The binder covers a surface of the bacterial UPF0310 protein SNE_A15580 made mostly of loops and neighbouring helices, where a hydrophobic leucine and phenylalanine lie among several positively charged side chains. The binder is a nanobody of 118 residues.

Target sequence: MRYWLGVVSKEHVQKGMEGGFAQVCHGKKGPLMKMVTGDGFVYYSPRVSLFGKDLCKCFTAIGTIKTGKVYQVEMTPDFHPYRIDIDYFPSQDVPIADLMDQLELTQHKSWGMQLRRGLIEICPEDFSTISKAMQL

Starting binder sequence: EVQLVESGGGLVQPGGSLRLSCAASDYTFRYYGIGWYRQAPGKGREFVAAIYLDGSTRYADSVKGRFTISRDNSKNTVYLQMNSLRAEDTAVYYCAAQSESEDEPSYWGQGTQVTVSS

Predicted structure:
């Protein structure tokens, strides 16, 4: 079982929660192809929306990979992103600052650069820590 | 690396129109949201408008109804149509590129001057 951290704005997380899906890394297929049914998935959002005033810097959604099937949608004639379906849990947003000393992820000096990759794998212990903070 | 080049600035009378362009040197431009900012002398940089990958847009209240942002991915270019220009629109206009995984824009243009004066 693997555990994934996706990075998108909170506005886009909310669309994914409403639709029951995840879309990461500019809508690319490759990143999603590594995921399998039952894998853990958590979103981190640096901001509420692109170009907006409001920072977020929270974990904003959490769940499990539902089917492991990657599919393509047409959002516009020029934008056809890939998605994977998620069983999202009810959760509360948690600032990453509240977990800074507890996560293996945040012990690396370059952890901010890793998040800019848009999708990374995290250890089971970090997923458990984040999960507990978001759901109690 | 994305290089952004603004053009289309100039001198215009109040009530006039200008169309700014933000051209990118790299086809990966289409993976970024694009925003316009402006900065008047002695003031901070302020948000003007943005266009996202899904075609949705956002505008500052001060320009809503007068400015229209649009995107042509075949030309790697974003446009800002500025109508009903006012003296307070005088500024250097910058375009910026930001991805969903970033907390601030990664790429900025050099800017283009817009001057609204009679």
């Amino acid at each position: 079982m693997r555990y994934w951290l996706g990075v998108v704005s909170k506005e886009h997380v909310q669309k994914g929660m409403e639709g029951g899906f995840a879309q990461v890394c500019h809508g690319k297929k490759g990143p999603l192809m590594k995921m399998v049914t039952g894998d853990g998935f958590v979103y981190y959002s640096p901001r509420v929306s692109l170009f907006g005033k409001d920072l977020c810097k929270c974990f904003t959604a959490i769940g499990t990979i539902k089917t492991g099937k990657v599919y393509q949608v047409e959002m516009t004639p020029d934008f056809h992103p890939y998605r994977i379906d998620i069983d999202y849990f009810p959760s509360q947003d948690v600032p990453i600052a509240d977990l800074m000393d507890q996560l293996e992820l945040t012990q690396h000096k370059s952890w901010g650069m890793q998040l800019r990759r848009g999708l990374i794998e995290i250890c089971p212990e970090d997923f458990s820590t984040i999960s507990k903070a978001m759901q109690l | 690396e994305v290089q952004l080049v603004e053009s289309g600035g100039g001198l215009v009378q109040p009530g006039g129109s200008l169309r700014l362009s933000c051209a990118a040197s790299d086809y990966t431009f289409r993976y970024y949201g694009i925003g316009w900012y402006r900065q008047a002398p002695g003031k901070g940089r302020e948000f003007v408008a943005a266009i996202y990958l899904d075609g949705s847009t956002r505008y500052a209240d001060s320009v809503k109804g007068r400015f229209t942002i649009s995107r042509d991915n075949s030309k790697n270019t974003v446009y800002l149509q500025m109508n009903s220009l006012r003296a307070e629109d005088t500024a250097v206009y910058y375009c910026a590129a930001q991805s969903e995984s970033e907390d601030e824009p990664s790429y900025w243009g050099q800017g283009t001057q817009v001057t609204v004066s009679s």

Numbering is sequential along each chain, not by an antibody scheme. Every structure and binding effect here is a computed estimate, plausible but never measured. Each mutant is made from the best design so far, called the parent.

## Mutant 1: Q98F

Binder Q98, in CDR3, lies against target L50 and F51 and hydrogen-bonds to the F51 backbone. With Q98F, predicted affinity falls far below the parent's.

The mutant cannot be placed reliably on the target, so there are no new contacts to read. Phenylalanine suits hydrophobic neighbours in principle, but its rigid ring may not fit here.

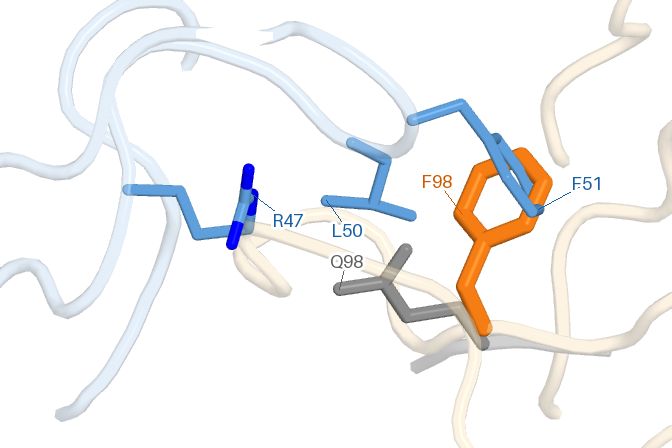
Q98F laid onto the parent's pose, with the old side chain in gray, the new one in orange, and target R47, L50 and F51 in blue. The close-ups each come from a single predicted structure, whose polar contacts are dashed; a bond that most other predictions lack is treated as absent in the text.

## Mutant 2: G35F

Binder G35, in CDR1, only grazes target F51. Carrying G35F, the nanobody is predicted to bind far less readily.

No trustworthy complex emerges. Glycine has no side chain, and the room it leaves may be what lets target F51 settle against the binder's framework.

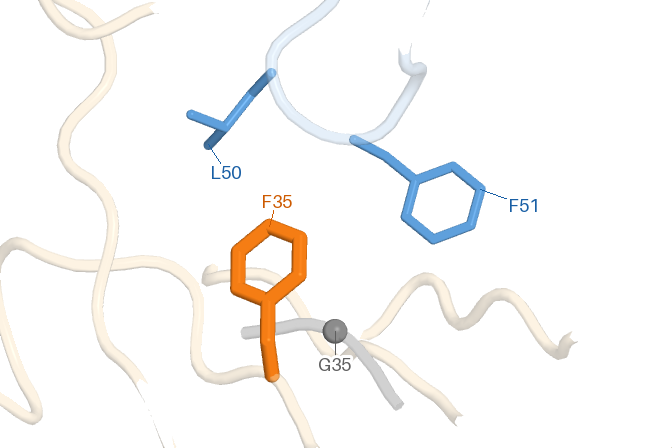
G35F beside target L50 and F51.

## Mutant 3: Y52M

In CDR2, binder Y52 rests on target L50 and F51 and hydrogen-bonds to the L50 backbone. Modelled engagement of the target intensifies with Y52M, and this mutant becomes the parent.

M52 keeps only the L50 contact. Binder Q98 also loses its hydrogen bond to target F51, and binder P105 its contact there. These losses do not explain the gain, though flexible methionine may fit against the leucine more comfortably.

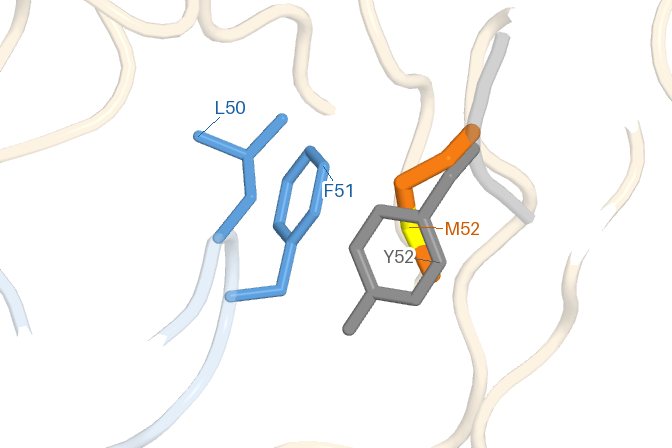
Y52M with target L50 and F51.

## Mutant 4: E100D

Binder E100, in CDR3, touches target V8 and H12 and hydrogen-bonds to H12 and to both the backbone and side chain of S9. The predicted call on E100D is little change in binding, so the parent stays.

D100 preserves these interactions, adding packing against target S9 and a bond from its own backbone to target H26, which binder S99 now contacts too. Either acid seems able to serve this polar site.

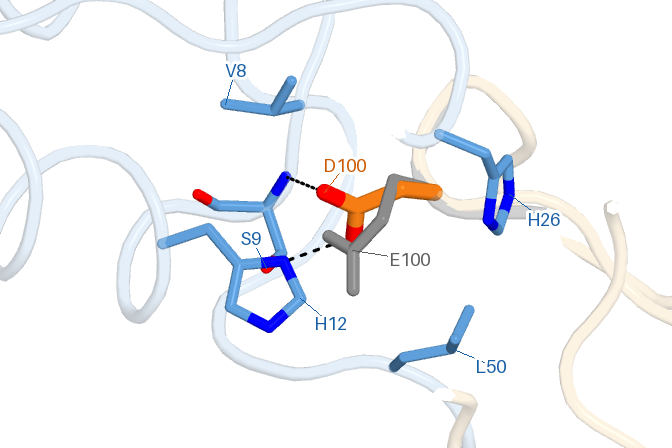
E100D among target V8, S9, H12, H26 and L50.

## Mutant 5: E102L

Binder E102, in CDR3, lies along target R116 and forms a salt bridge with it. In the prediction, E102L looks like a worse binder than the parent and is dropped.

Leucine still touches the arginine but cannot pair with its charge, which is the likely cost. Renewed contacts from binder M52 and Q98 to target F51 do not make up the difference.

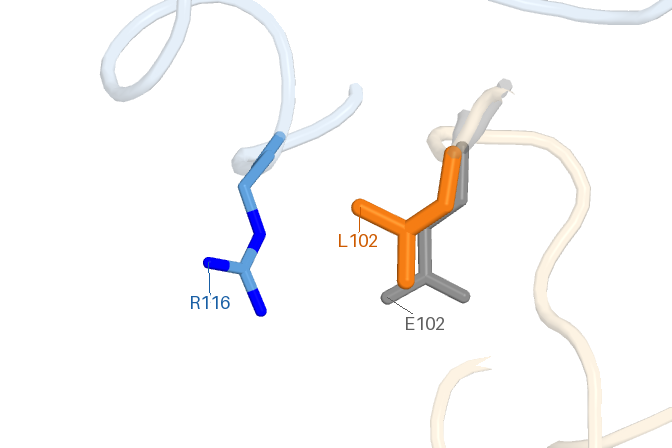
E102L next to target R116.

## Mutant 6: G35V

G35V puts a small, branched side chain on the CDR1 glycine that brushes target F51. Against this target, the mutant is predicted to be a far worse binder than the parent.

V35 makes no consistent contact. Binder Y37 and Q98 lose their packing against target F51, and binder E100 its bond to the target S9 backbone. Since valine and phenylalanine both fare badly, added bulk here probably disturbs how F51 is seated.

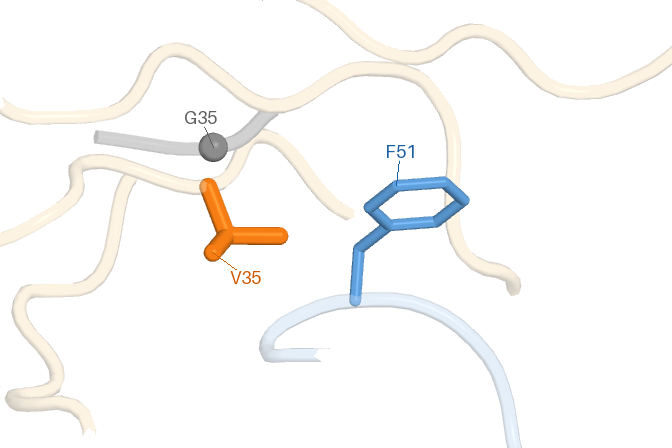
G35V near target F51.

## Mutant 7: S101Y

Binder S101, in CDR3, sits against target V7 and R116 and hydrogen-bonds to the R116 backbone. With S101Y, computed affinity decreases relative to the parent.

Tyrosine loses that bond but reaches target G118 and H26, hydrogen-bonding to the latter. Binder M52 and Q98 regain contacts with target F51, and binder D103 meets target L55. The ring may be too large for this spot, whatever contacts it adds.

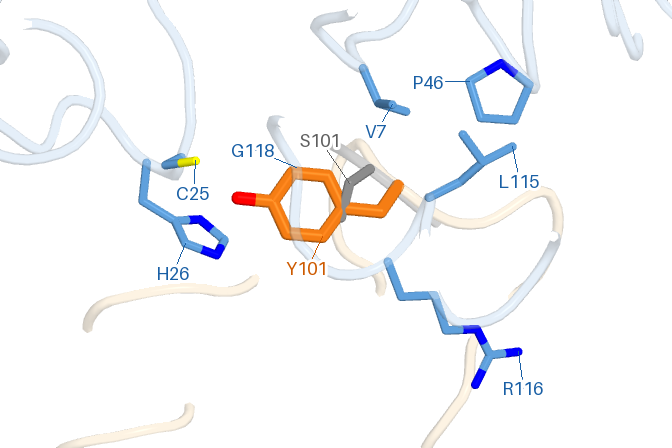
S101Y amid target V7, H26, R116 and G118.

## Mutant 8: S101K

S101K replaces the same serine, bonded to the backbone of target R116, with a long, positive side chain. The binder is now expected to bind less readily, and the parent stays.

K101 keeps the serine's contacts, including that bond, and adds target G118, while binder M52 and Q98 again recover contacts with target F51. Bond loss therefore cannot explain both lysine and tyrosine. Crowding could, perhaps compounded here by repulsion from the arginine.

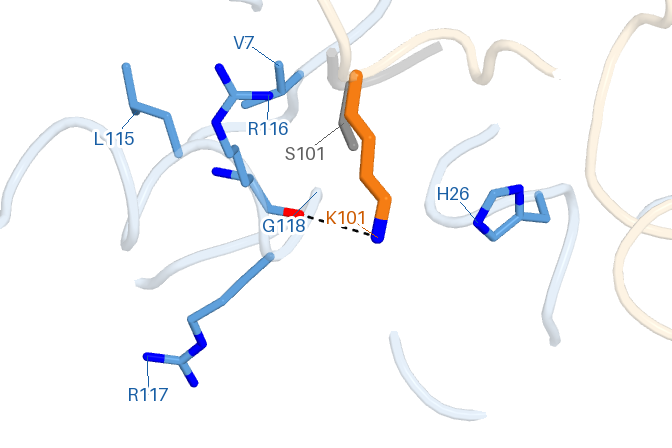
S101K with target V7, R116, R117 and G118.

## Mutant 9: E102P

E102P removes the CDR3 glutamate that pairs with target R116. Predicted engagement wanes sharply, and the mutation is set aside.

No dependable bound arrangement is found. Like leucine, proline gives up the charge, and it also restricts the backbone, which may distort the surrounding loop.

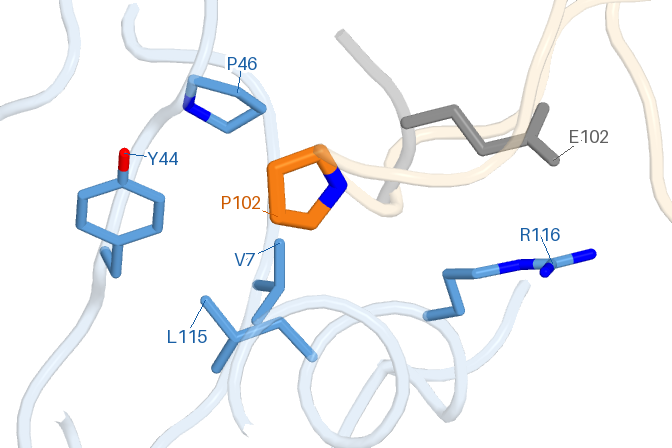
E102P with target V7, Y44, P46, L115 and R116.

## Mutant 10: S99T

Binder S99, in CDR3, makes only glancing contact with target H26 and L50. For S99T, the prediction is essentially no effect on binding, so serine is retained.

T99 settles against target H26. Binder S101 shifts its hydrogen bond from the backbone of target R116 to that of V7, and binder E100 stops packing against target H12. These small gains and losses may cancel.

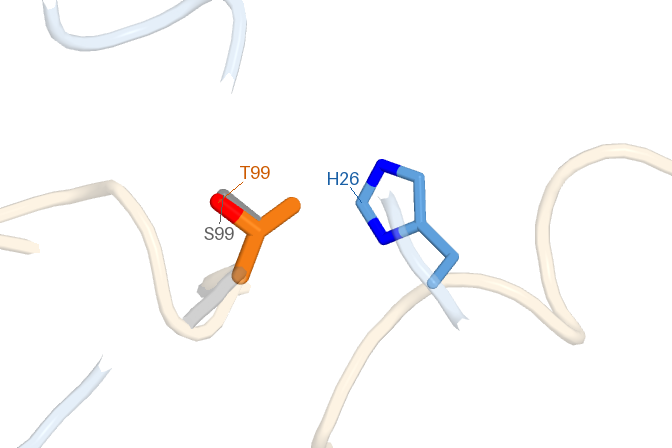
S99T beside target H26.

## Mutant 11: G33R

Binder G33, in CDR1, scarcely reaches target L50 and F51. As modelled, G33R looks like a far worse binder than the parent.

Its position on the target is too uncertain to yield contacts. A long, charged arginine probably has neither room nor a suitable partner beside this hydrophobic pair.

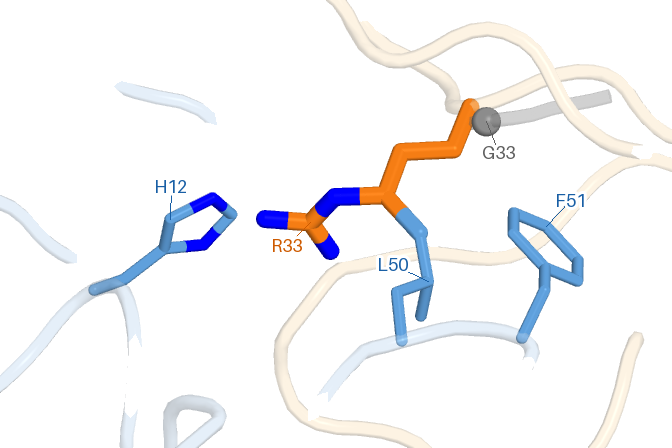
G33R near target H12, L50 and F51.

## Mutant 12: Y31D

Binder Y31, in CDR1, leans on target H26 and hydrogen-bonds to it through its own backbone. Toward the target, Y31D is predicted to be a better binder, and it joins Y52M in the parent.

D31 keeps both interactions and adds a salt bridge to target K28, while binder L53 gains contact with target H26. The new charge pair is the likely benefit, and the backbone bond does not need the tyrosine ring.

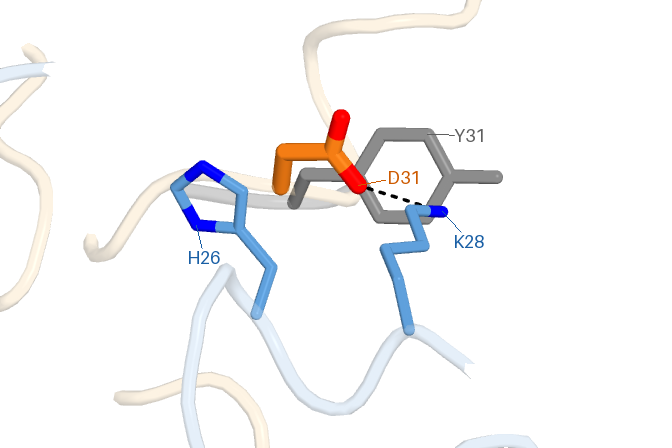
Y31D with target H26 and K28.

## Mutant 13: S101I

In the new parent, binder S101 still touches target V7 and R116 and bonds to the R116 backbone. With S101I, predicted affinity drops below the parent's.

Isoleucine adds contact with target G118 but loses the hydrogen bond. Binder L53 parts from target H26, and binder D54 from target F79. Bulk again seems unwelcome, and here it may shift CDR2 as well.

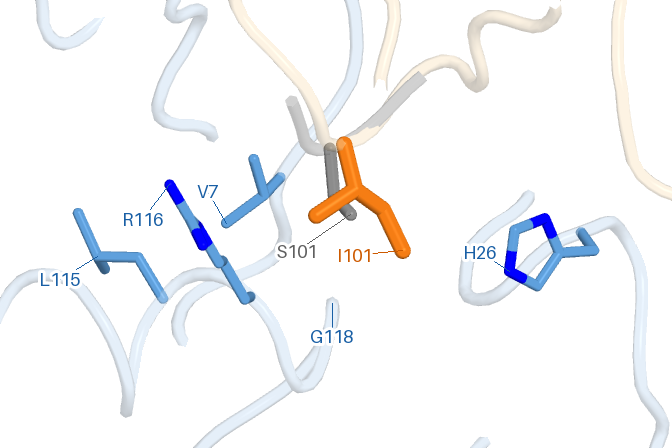
S101I among target V7, H26, R116 and G118.

## Mutant 14: D103E

Binder D103, in CDR3, uses only its backbone to hydrogen-bond to target R47. Given D103E, the nanobody is expected to bind more readily, and the mutation is carried forward.

E103 retains that bond, lies against target P46 and forms a salt bridge with target K57. Binder R58 also gains packing against target F51. The charge is unchanged, so the extra methylene probably helps by bringing it within reach of the lysine.

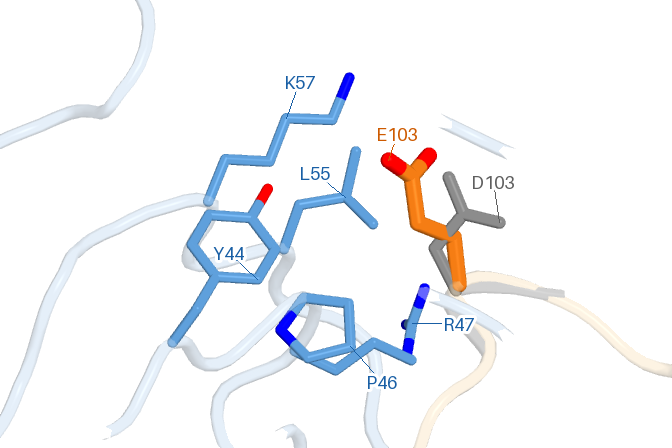
D103E with target P46, R47, L55 and K57.

## Mutant 15: S101E

S101E places an acid where the binder's serine meets target V7 and bonds to the target R116 backbone. Modelled engagement persists about unchanged, and the parent keeps its serine.

E101 trades that bond for one to target H26 and touches target G118. Binder R58 and Q98 gain bonds to the target F51 backbone, and binder E103 meets target L55. Tyrosine also bonds to H26 yet fares worse, so negative charge near R116 may be what offsets glutamate's size, although the parents differ.

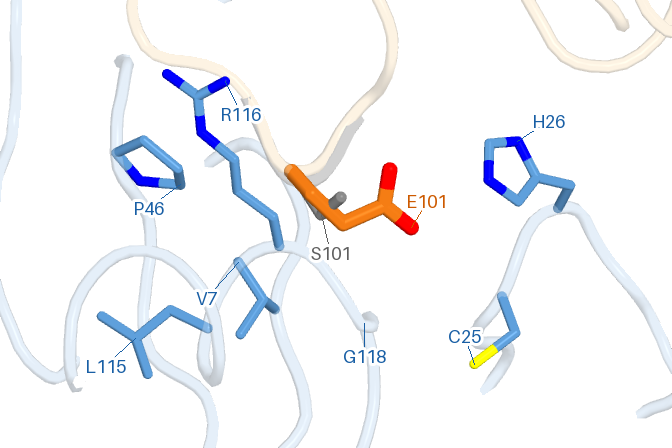
S101E amid target V7, H26, R116 and G118.

## Mutant 16: E102L

E102L is now made in the parent that includes Y31D + D103E, where binder E102 still forms its salt bridge with target R116. The predicted call is a large reduction in binding, so glutamate stays.

Leucine again touches the arginine without pairing with it. This time binder S106 also loses its hydrogen bond to target R116, and binder R58 its packing against target F51, which may explain the steeper penalty.

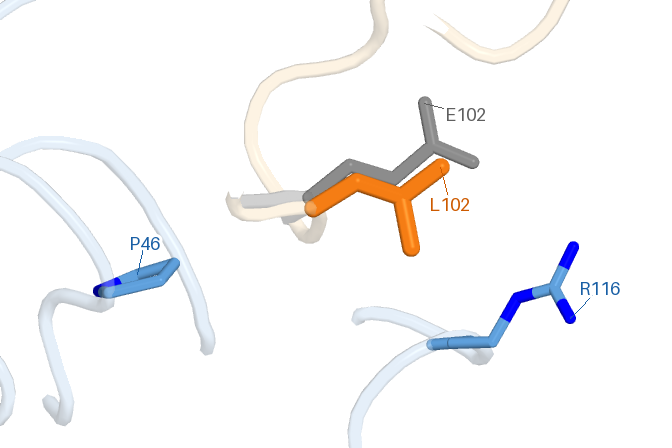
E102L beside target P46 and R116.

## The resulting design and what the target favors

The best design carries Y31D + Y52M + D103E. It is predicted to bind far better than the starting nanobody, and its interface is modelled with confidence.

Final binder sequence: EVQLVESGGGLVQPGGSLRLSCAASDYTFRDYGIGWYRQAPGKGREFVAAIMLDGSTRYADSVKGRFTISRDNSKNTVYLQMNSLRAEDTAVYYCAAQSESEEEPSYWGQGTQVTVSS

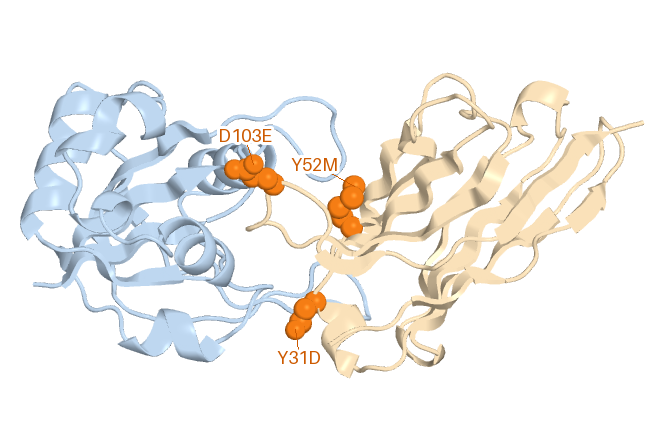
The whole final complex, with the target in pale blue, the binder in pale orange, and the side chains changed by Y31D + Y52M + D103E as orange spheres.

The predictions favor acids placed to reach the target's positive charges: binder D31 with target K28, E103 with K57, and E102 with R116. Binder D54 also pairs with target K15, though no mutant tests it. At binder position 100, either glutamate or aspartate supplies the hydrogen bonds to target S9.

They also favor an uncrowded, largely hydrophobic seat for target L50 and F51, lined by binder Y37, F47, A50, M52 and Q98. Methionine is preferred to tyrosine at 52, and glycine at 33 and 35 appears to preserve the necessary space. Binder position 99 accepts serine or threonine, while 101 does best with a small serine or an acidic glutamate.

The binder changes that the predictions disfavor are added bulk at 33 or 35, phenylalanine at 98, a large neutral or positive side chain at 101, and loss of the acid at 102.